Scientist: The target is UPF0225 protein Mpe_A2093: MVPDAKHAPLPCPCGRPAYDRCCGRHVGTALPAPDAETLMRSRYSAFVLDRREHLLATWHASTRPAAIEPPPPGLRWLGLEVRQHRLTGPDAAEVEFVARSKLAGRAHRLHERSRFVRDQGRWFYLDGEIDPPVAG

The starting antibody Fv, numbered sequentially along each chain: VH: QVQLVQSGAEVKKPGASVKVSCKGSGYTFTDSRMHWVRQAPGQRLEWIGEIYPEYGITRYNQKFKGRVTLTVDISASTAYMELSSLRSEDTAVYYCAREIRGPSALDIWGQGTLVTVSS VL: DVVMTQSPLSLPVTPGEPASISCRSSQSLFLGMYGSLLNWYLQKPGQSPQLLIYGAANRFSGVPDRFSGSGSGTDFTLKISRVEAEDVGVYYCMQSLSDEYTFGQGTKVEIK

A model of the two together, with the target as the first chain:
């Protein structure tokens, strides 16, 4: 007997097993991410799921764009690899990752070192550096 | 305020070298990549290359590979572009420009340095 | 090499009327979470270029709201809803996706 797919947990877009116990705890909820990596993973899942309100709400006001463009039709996300997460201060962190996508038959690789800050107990995305130099 | 101030105009003979300076102020110099862009009279903007000041890591337009060298002096908050083996077609205004962290746009530009190569 | 093609190359305008400039890239400028890495600059007569739009649609700080960018992938547009005399100059699109940044030919906007 094949299990009913409606009762199986959905995998998280960020690569962890269960969305509802991972990024789904934070996307569209009042529960803040406990650290910068969890926030970054939730933001990746929000991109996959087109949850632009989550992206704006977790973007630090000093760097937040006025709006986020909808994804182009046919965009497909292929995965996320978190390479490093480190604290750079008591209220500052960096997360380095690679995100892969495909559009119109072409693969795209985003390698970013993102900065995060904690402001009044909540983590926010600040900005990132595309194709960061390899650090020792 | 964020500023990029470049060295003054230069007149050079074919075969010589030129070194243009770009001093940044009003921001943390090592936070942003520095780019060099030139514009020959009546022509479009042409990207020359970039340098990441903290690590000294460079990328160059292949058209200029072997003739251009980008360097920085972090203690002086100054970037340098050196172009060697000058030709008359290198006559242009040379700009430095700062890259915004994130979207890779060039938000602050120097005033430009006219380099004239005449025989 | 990403080739950037602008049209028109010359755009005479009447003050108070809209203007539209097209930019096309030879390949997609999409980079995941950043959208399209397409930027617009204005070079006023005798001045250095100034950033207008980044990421195809985001106005840079201090840029009047009569300027707007749109498009994705390979086809992009800069619109000026009501041209003013101070808007004259050469408009350039630039891609910052590839290892070598490239500019369009420029569109010269002038009052007719």
């Amino acid at each position: 007997m094949v299990p009913d797919a409606k009762h199986a947990p959905l995998p998280c877009p960020c690569g962890r097993p269960a969305y509802d116990r991972c990024c789904g705890r934070h996307v569209g909820t009042a529960l803040p991410a406990p650290d910068a990596e969890t926030l970054m993973r939730s933001r990746y899942s929000a991109f996959v799921l087109d949850r632009r309100e989550h992206l704006l709400a977790t973007w630090h006001a000093s760097t937040r764009p006025a709006a986020i463009e909808p994804p182009p039709p046919g965009l497909r996300w292929l995965g996320l690899e978190v390479r490093q997460h480190r604290l750079t201060g008591p209220d500052a962190a960096e997360v380095e990752f690679v995100a892969r996508s495909k559009l119109a038959g072409r693969a795209h690789r985003l390698h970013e070192r993102s900065r995060f800050v904690r402001d009044q107990g909540r983590w926010f995305y600040l900005d990132g550096e595309i194709d960061p130099p390899v650090a020792g | 305020q964020v500023q990029l101030v470049q060295s003054g105009a230069e007149v050079k003979k074919p075969g010589a070298s030129v070194k243009v300076s770009c001093k940044g102020s009003g921001y943390t110099f090592t936070d942003s990549r520095m780019h060099w862009v030139r514009q020959a009279p009546g022509q479009r903007l042409e990207w020359i290359g970039e340098i990441y000041p903290e690590y000294g890591i460079t990328r160059y337009n292949q058209k200029f590979k072997g003739r251009v060298t980008l360097t920085v002096d972090i203690s002086a908050s100054t970037a340098y572009m050196e172009l060697s083996s000058l030709r008359s077609e290198d006559t242009a205004v040379y700009y430095c420009a700062r890259e915004i962290r994130g979207p890779s746009a060039l938000d602050i530009w120097g005033q430009g340095t006219l380099v004239t190569v005449s025989s | 090499d990403v080739v950037m093609t602008q049209s028109p190359l010359s755009l005479p305008v009447t003050p108070g009327e809209p203007a539209s400039i097209s930019c096309r890239s030879s390949q997609s400028l999409f980079l995941g979470m950043y959208g399209s890495l397409l930027n617009w600059y204005l070079q006023k007569p005798g001045q250095s270029p100034q950033l207008l739009i980044y990421g195809a649609a985001n106005r840079f700080s201090g840029v009047p709201d009569r300027f707007s960018g749109s498009g994705s992938g390979t086809d992009f547009t800069l619109k000026i809803s009501r041209v003013e005399a101070e808007d004259v100059g050469v408009y350039y699109c630039m891609q910052s996706l590839s290892d070598e940044y490239t500019f369009g030919q420029g569109t010269k906007v002038e009052i007719k």

All structures and effects on binding here are computed predictions, not measurements.

What does the first step, light-chain G32P, do?

Colleague: Predicted affinity increases greatly, making this variant the incumbent. Glycine only grazes target W77 and S101, whereas proline rests against W77, H108 and L110. Its ring probably fills space on this largely nonpolar surface, and may also stiffen CDR-L1.

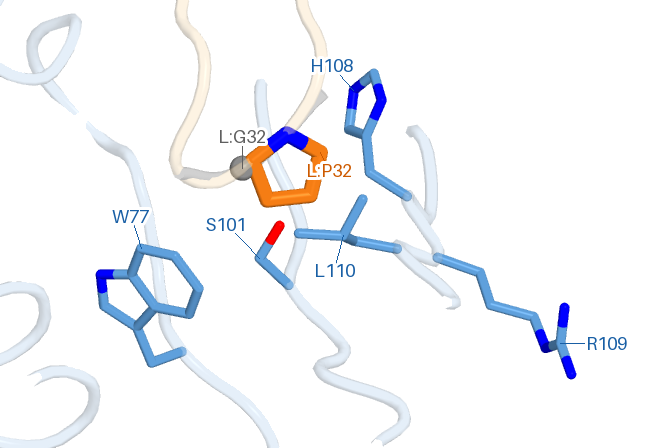
Light-chain G32P near target W77, H108 and L110, with the old residue gray, the new one orange and the target blue. These views use one predicted model apiece and draw its polar contacts as dashes; some don't hold up in repeat predictions, and the text doesn't count them.

Scientist: And heavy-chain P103K+S104Q, in CDR-H3?

Colleague: That is a better predicted binder, and both edits carry forward. The proline has no lasting target contact, while lysine hydrogen-bonds to the backbone of target T63. Position 104 just brushes target I130 either way. The gain comes despite losses elsewhere, including a backbone hydrogen bond between heavy-chain G102 and target G128. Neither edit can be credited alone.

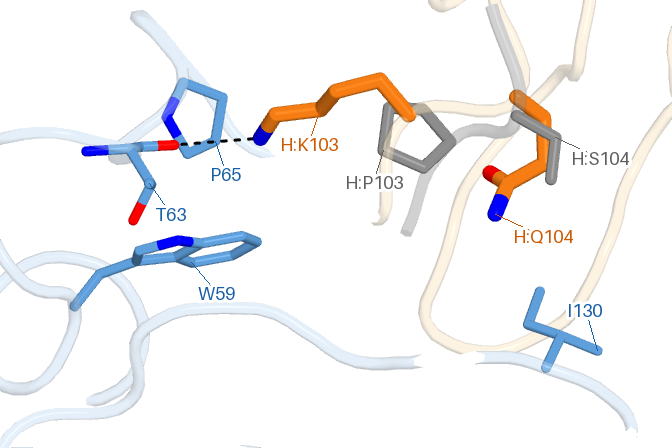
Heavy-chain P103K+S104Q with target W59, T63, P65 and I130.

Scientist: What about light-chain F30H+N58T?

Colleague: By the model, it is far less likely to bind, so the incumbent stays. Light-chain F30 lies against target P72 and L75, while N58, in CDR-L2, skims target P65, A66 and A67. The variant has no reliable bound structure. Polar histidine may suit that nonpolar patch poorly, but the edits' effects cannot be separated.

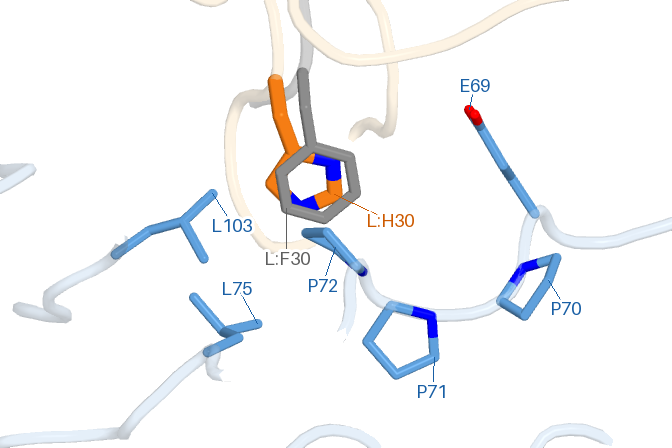
Light-chain F30H near target P72, L75 and L103.

Scientist: How does heavy-chain R101H + light-chain S36N fare?

Colleague: Predicted affinity decreases sharply, and the pair is dropped. In the incumbent, heavy-chain R101 forms a salt bridge with target D127, and light-chain S36 hydrogen-bonds to target E69. Disturbing either could be costly, but the model cannot place this variant with confidence.

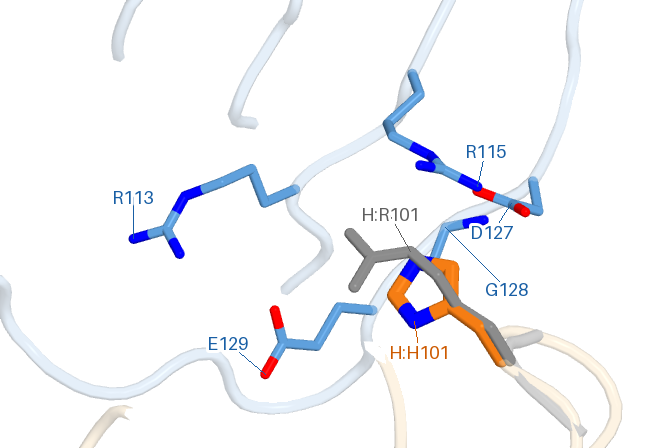
Heavy-chain R101H, overlaid on the earlier pose, near target R115, D127 and E129.

Scientist: And light-chain N58Y?

Colleague: It gives a poorer predicted binder and is not kept. Tyrosine presses on target P65, which asparagine only skims, and some packing appears elsewhere. However, hydrogen bonds from light-chain S36 to target E69 and from heavy-chain K103 to target T63 disappear. The bulky ring may push neighboring loops out of position.

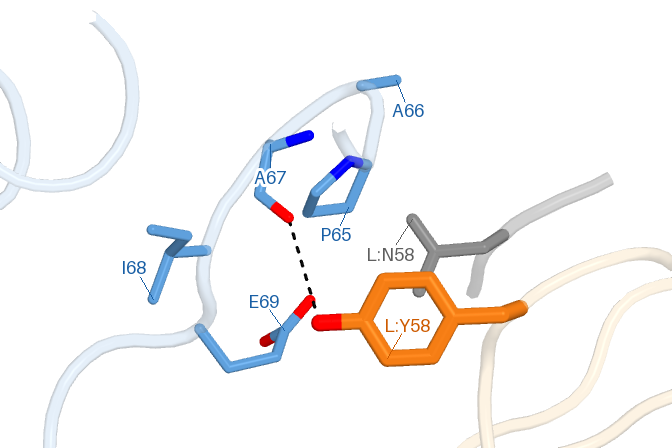
Light-chain N58Y alongside target P65, A66, A67 and E69.

Scientist: What happens with heavy-chain R101Q?

Colleague: Predicted affinity falls steeply, leaving the incumbent in place. No dependable pose emerges, but this step isolates the arginine. Glutamine is shorter and neutral, so it cannot form the salt bridge to target D127. That pairing apparently outweighs any repulsion from nearby target R115.

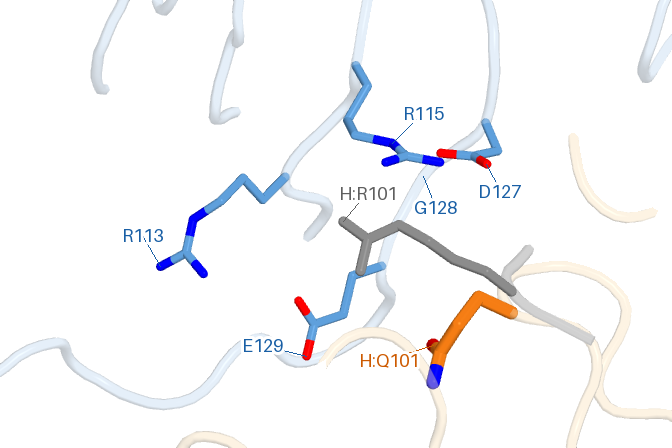
Heavy-chain R101Q, overlaid on the earlier pose, near target R115, D127 and E129.

Scientist: What of heavy-chain D31N + light-chain L31P?

Colleague: The model finds binding much less likely, so neither is retained. Heavy-chain D31 has only glancing contact with target R115, as does light-chain L31 with target I130, and the variant's placement is uncertain. Those contacts don't explain so large a loss. Proline might distort CDR-L1, or the aspartate's charge might matter.

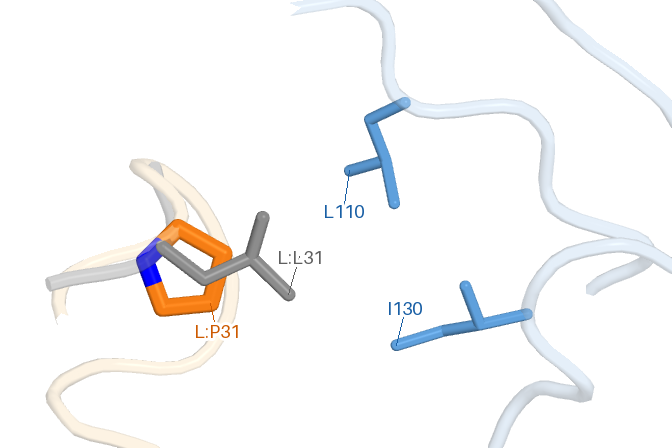
Light-chain L31P beside target L110 and I130.

Scientist: Next is heavy-chain Y52R, in CDR-H2. What does it do?

Colleague: Predicted affinity increases, and this becomes the incumbent. Tyrosine hydrogen-bonds to target E129 and leans on it and P133. Arginine gives up that packing for a salt bridge with E129 and a hydrogen bond to the backbone of target D131. A long, positive side chain seems a better match for this acidic stretch.

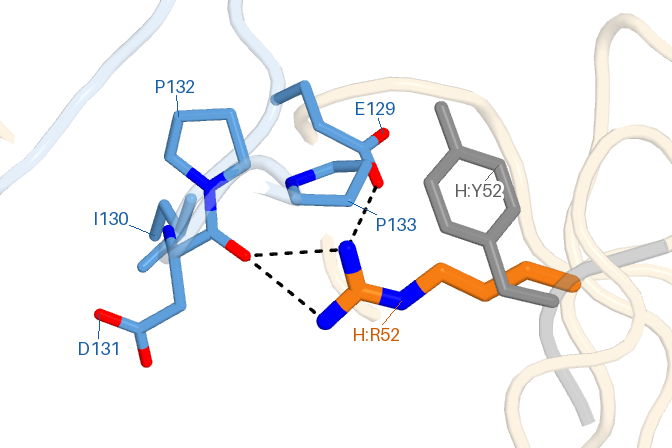
Heavy-chain Y52R with target E129, D131 and P133.

Scientist: How about light-chain P32V?

Colleague: Predicted affinity is essentially unchanged, so proline stays. Proline now sits against target W77 and H108, while valine meets L75, W77 and L110. Since valine does about as well, the gain over glycine probably reflects compact nonpolar bulk against W77 more than proline's special rigidity.

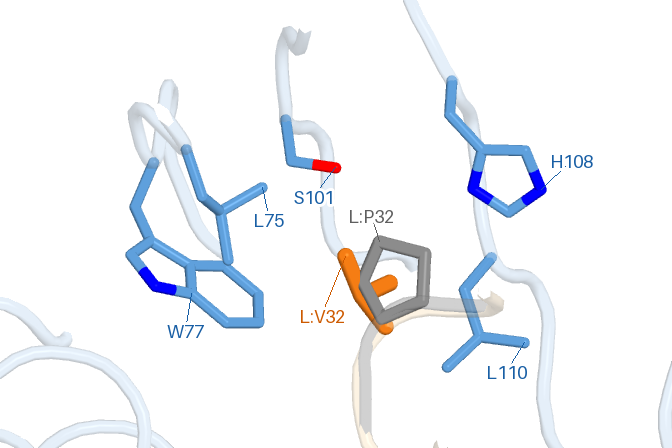
Light-chain P32V among target L75, W77, H108 and L110.

Scientist: And heavy-chain R52E?

Colleague: It is a far poorer predicted binder, and arginine remains. The model settles on no convincing complex. Glutamate would put a negative charge where arginine pairs with target E129, plausibly turning attraction into repulsion. That fits the order at this position: positive, then neutral, then negative.

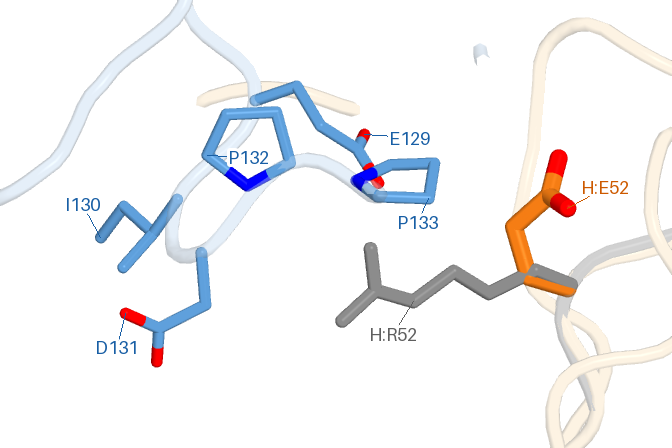
Heavy-chain R52E, overlaid on the earlier pose, near target E129 and D131.

Scientist: What does light-chain Y34S do?

Colleague: Predicted affinity decreases, so the edit is set aside. This CDR-L1 tyrosine lies across target L110, E112 and I130 and hydrogen-bonds to E112. Serine scarcely reaches L110 and I130 and loses the bond. It still has a hydroxyl, but apparently on too short a side chain.

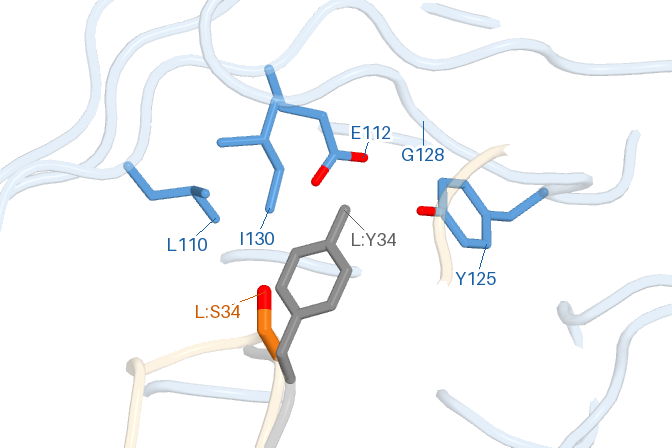
Light-chain Y34S near target L110, E112 and I130.

Scientist: And light-chain Y34F?

Colleague: This variant is less likely to bind than the incumbent, by the model, so tyrosine stays. Phenylalanine preserves the packing against target L110, E112 and I130 but cannot hydrogen-bond to E112. Together with the serine result, this suggests the position needs a hydroxyl held out far enough to reach the glutamate.

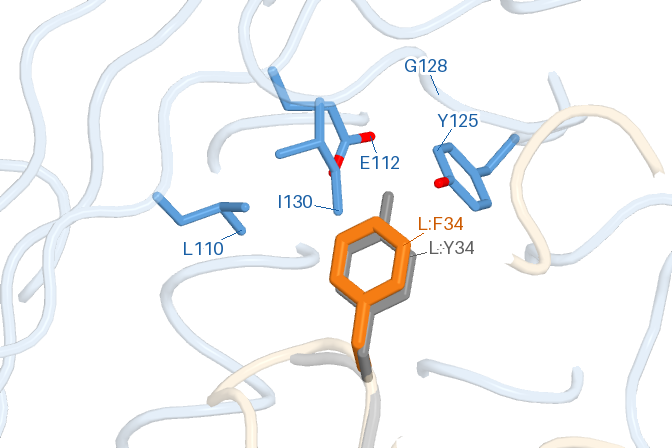
Light-chain Y34F near target L110, E112 and I130.

Scientist: What about its neighbor, with light-chain G35R?

Colleague: There is a large decrease in predicted affinity, and glycine is retained. Glycine hardly meets target E69, whereas arginine forms a salt bridge with it and hydrogen-bonds to the backbone of target A67. Yet light-chain S36 loses its hydrogen bonds to E69, and heavy-chain R101 loses a salt bridge it makes to target E129 in the incumbent. The new contacts may displace more valuable ones, or the loop may need glycine's flexibility.

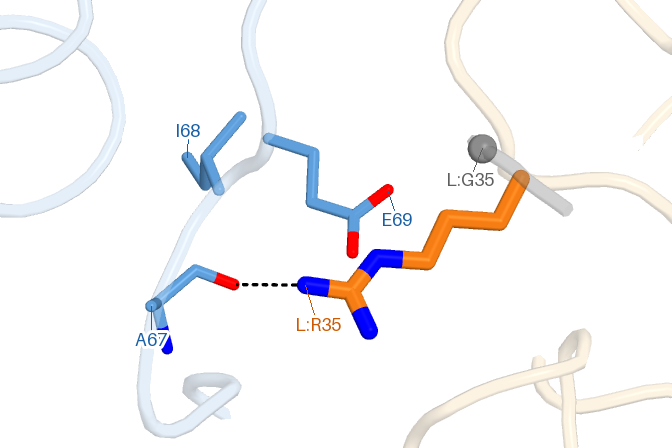
Light-chain G35R beside target A67, I68 and E69.

Scientist: How does heavy-chain R101Y fare?

Colleague: It is a much poorer predicted binder, so the incumbent stands. Tyrosine lies against target R115, D127, G128 and E129 but lacks arginine's salt bridges to D127 and E129. Heavy-chain K103 and light-chain Y34 also lose their hydrogen bonds to the target. As with glutamine, the missing positive charge is a likely cause.

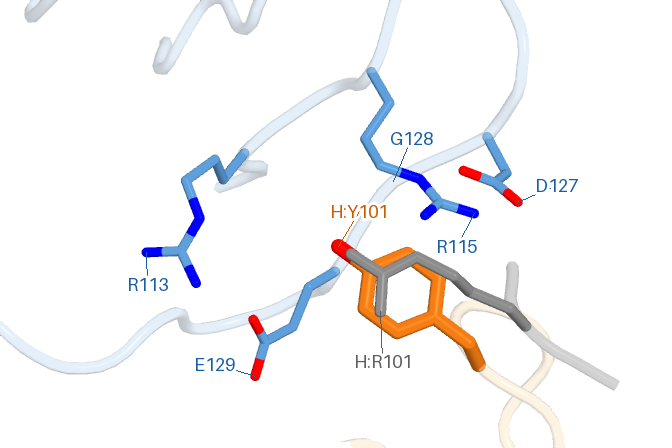
Heavy-chain R101Y with target R115, D127, G128 and E129.

Scientist: Which design ranks highest overall?

Colleague: The one with light-chain G32P and heavy-chain Y52R+P103K+S104Q, a far better predicted binder than the start: VH: QVQLVQSGAEVKKPGASVKVSCKGSGYTFTDSRMHWVRQAPGQRLEWIGEIRPEYGITRYNQKFKGRVTLTVDISASTAYMELSSLRSEDTAVYYCAREIRGKQALDIWGQGTLVTVSS VL: DVVMTQSPLSLPVTPGEPASISCRSSQSLFLPMYGSLLNWYLQKPGQSPQLLIYGAANRFSGVPDRFSGSGSGTDFTLKISRVEAEDVGVYYCMQSLSDEYTFGQGTKVEIK

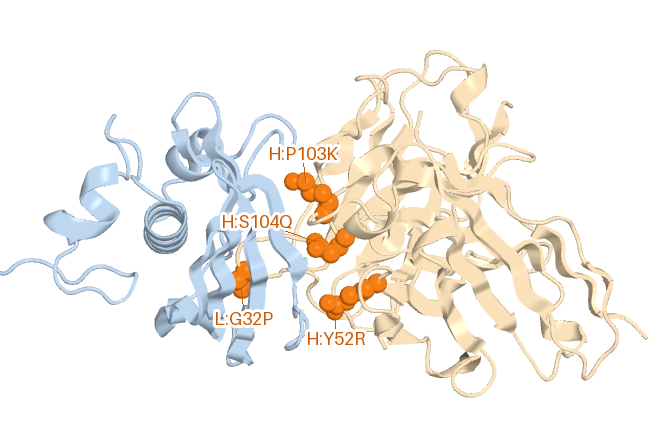
The final complex, with the target pale blue, the binder pale orange and the changed side chains as orange spheres.

Scientist: So what does this target want from a binder?

Colleague: On the light-chain side, the predictions favor nonpolar packing: F30 against target P72 and L75, and a compact proline or valine at 32 against target W77. Light-chain M33, never varied, nestles among target Y44, F47, W77, F97 and L110. Light-chain Y34 and S36 add hydrogen bonds to target E112 and E69, respectively.

On the heavy-chain side, they favor arginines at 52 and 101, facing the target's acidic D127 and E129. Heavy-chain K103 reaches the target backbone at T63, though its benefit is seen only together with Q104.

They disfavor an acid at heavy-chain 52, a neutral replacement at heavy-chain 101, and serine or phenylalanine at light-chain 34. They also argue against bulk at light-chain 35 or 58, where added contacts come at the expense of existing hydrogen bonds.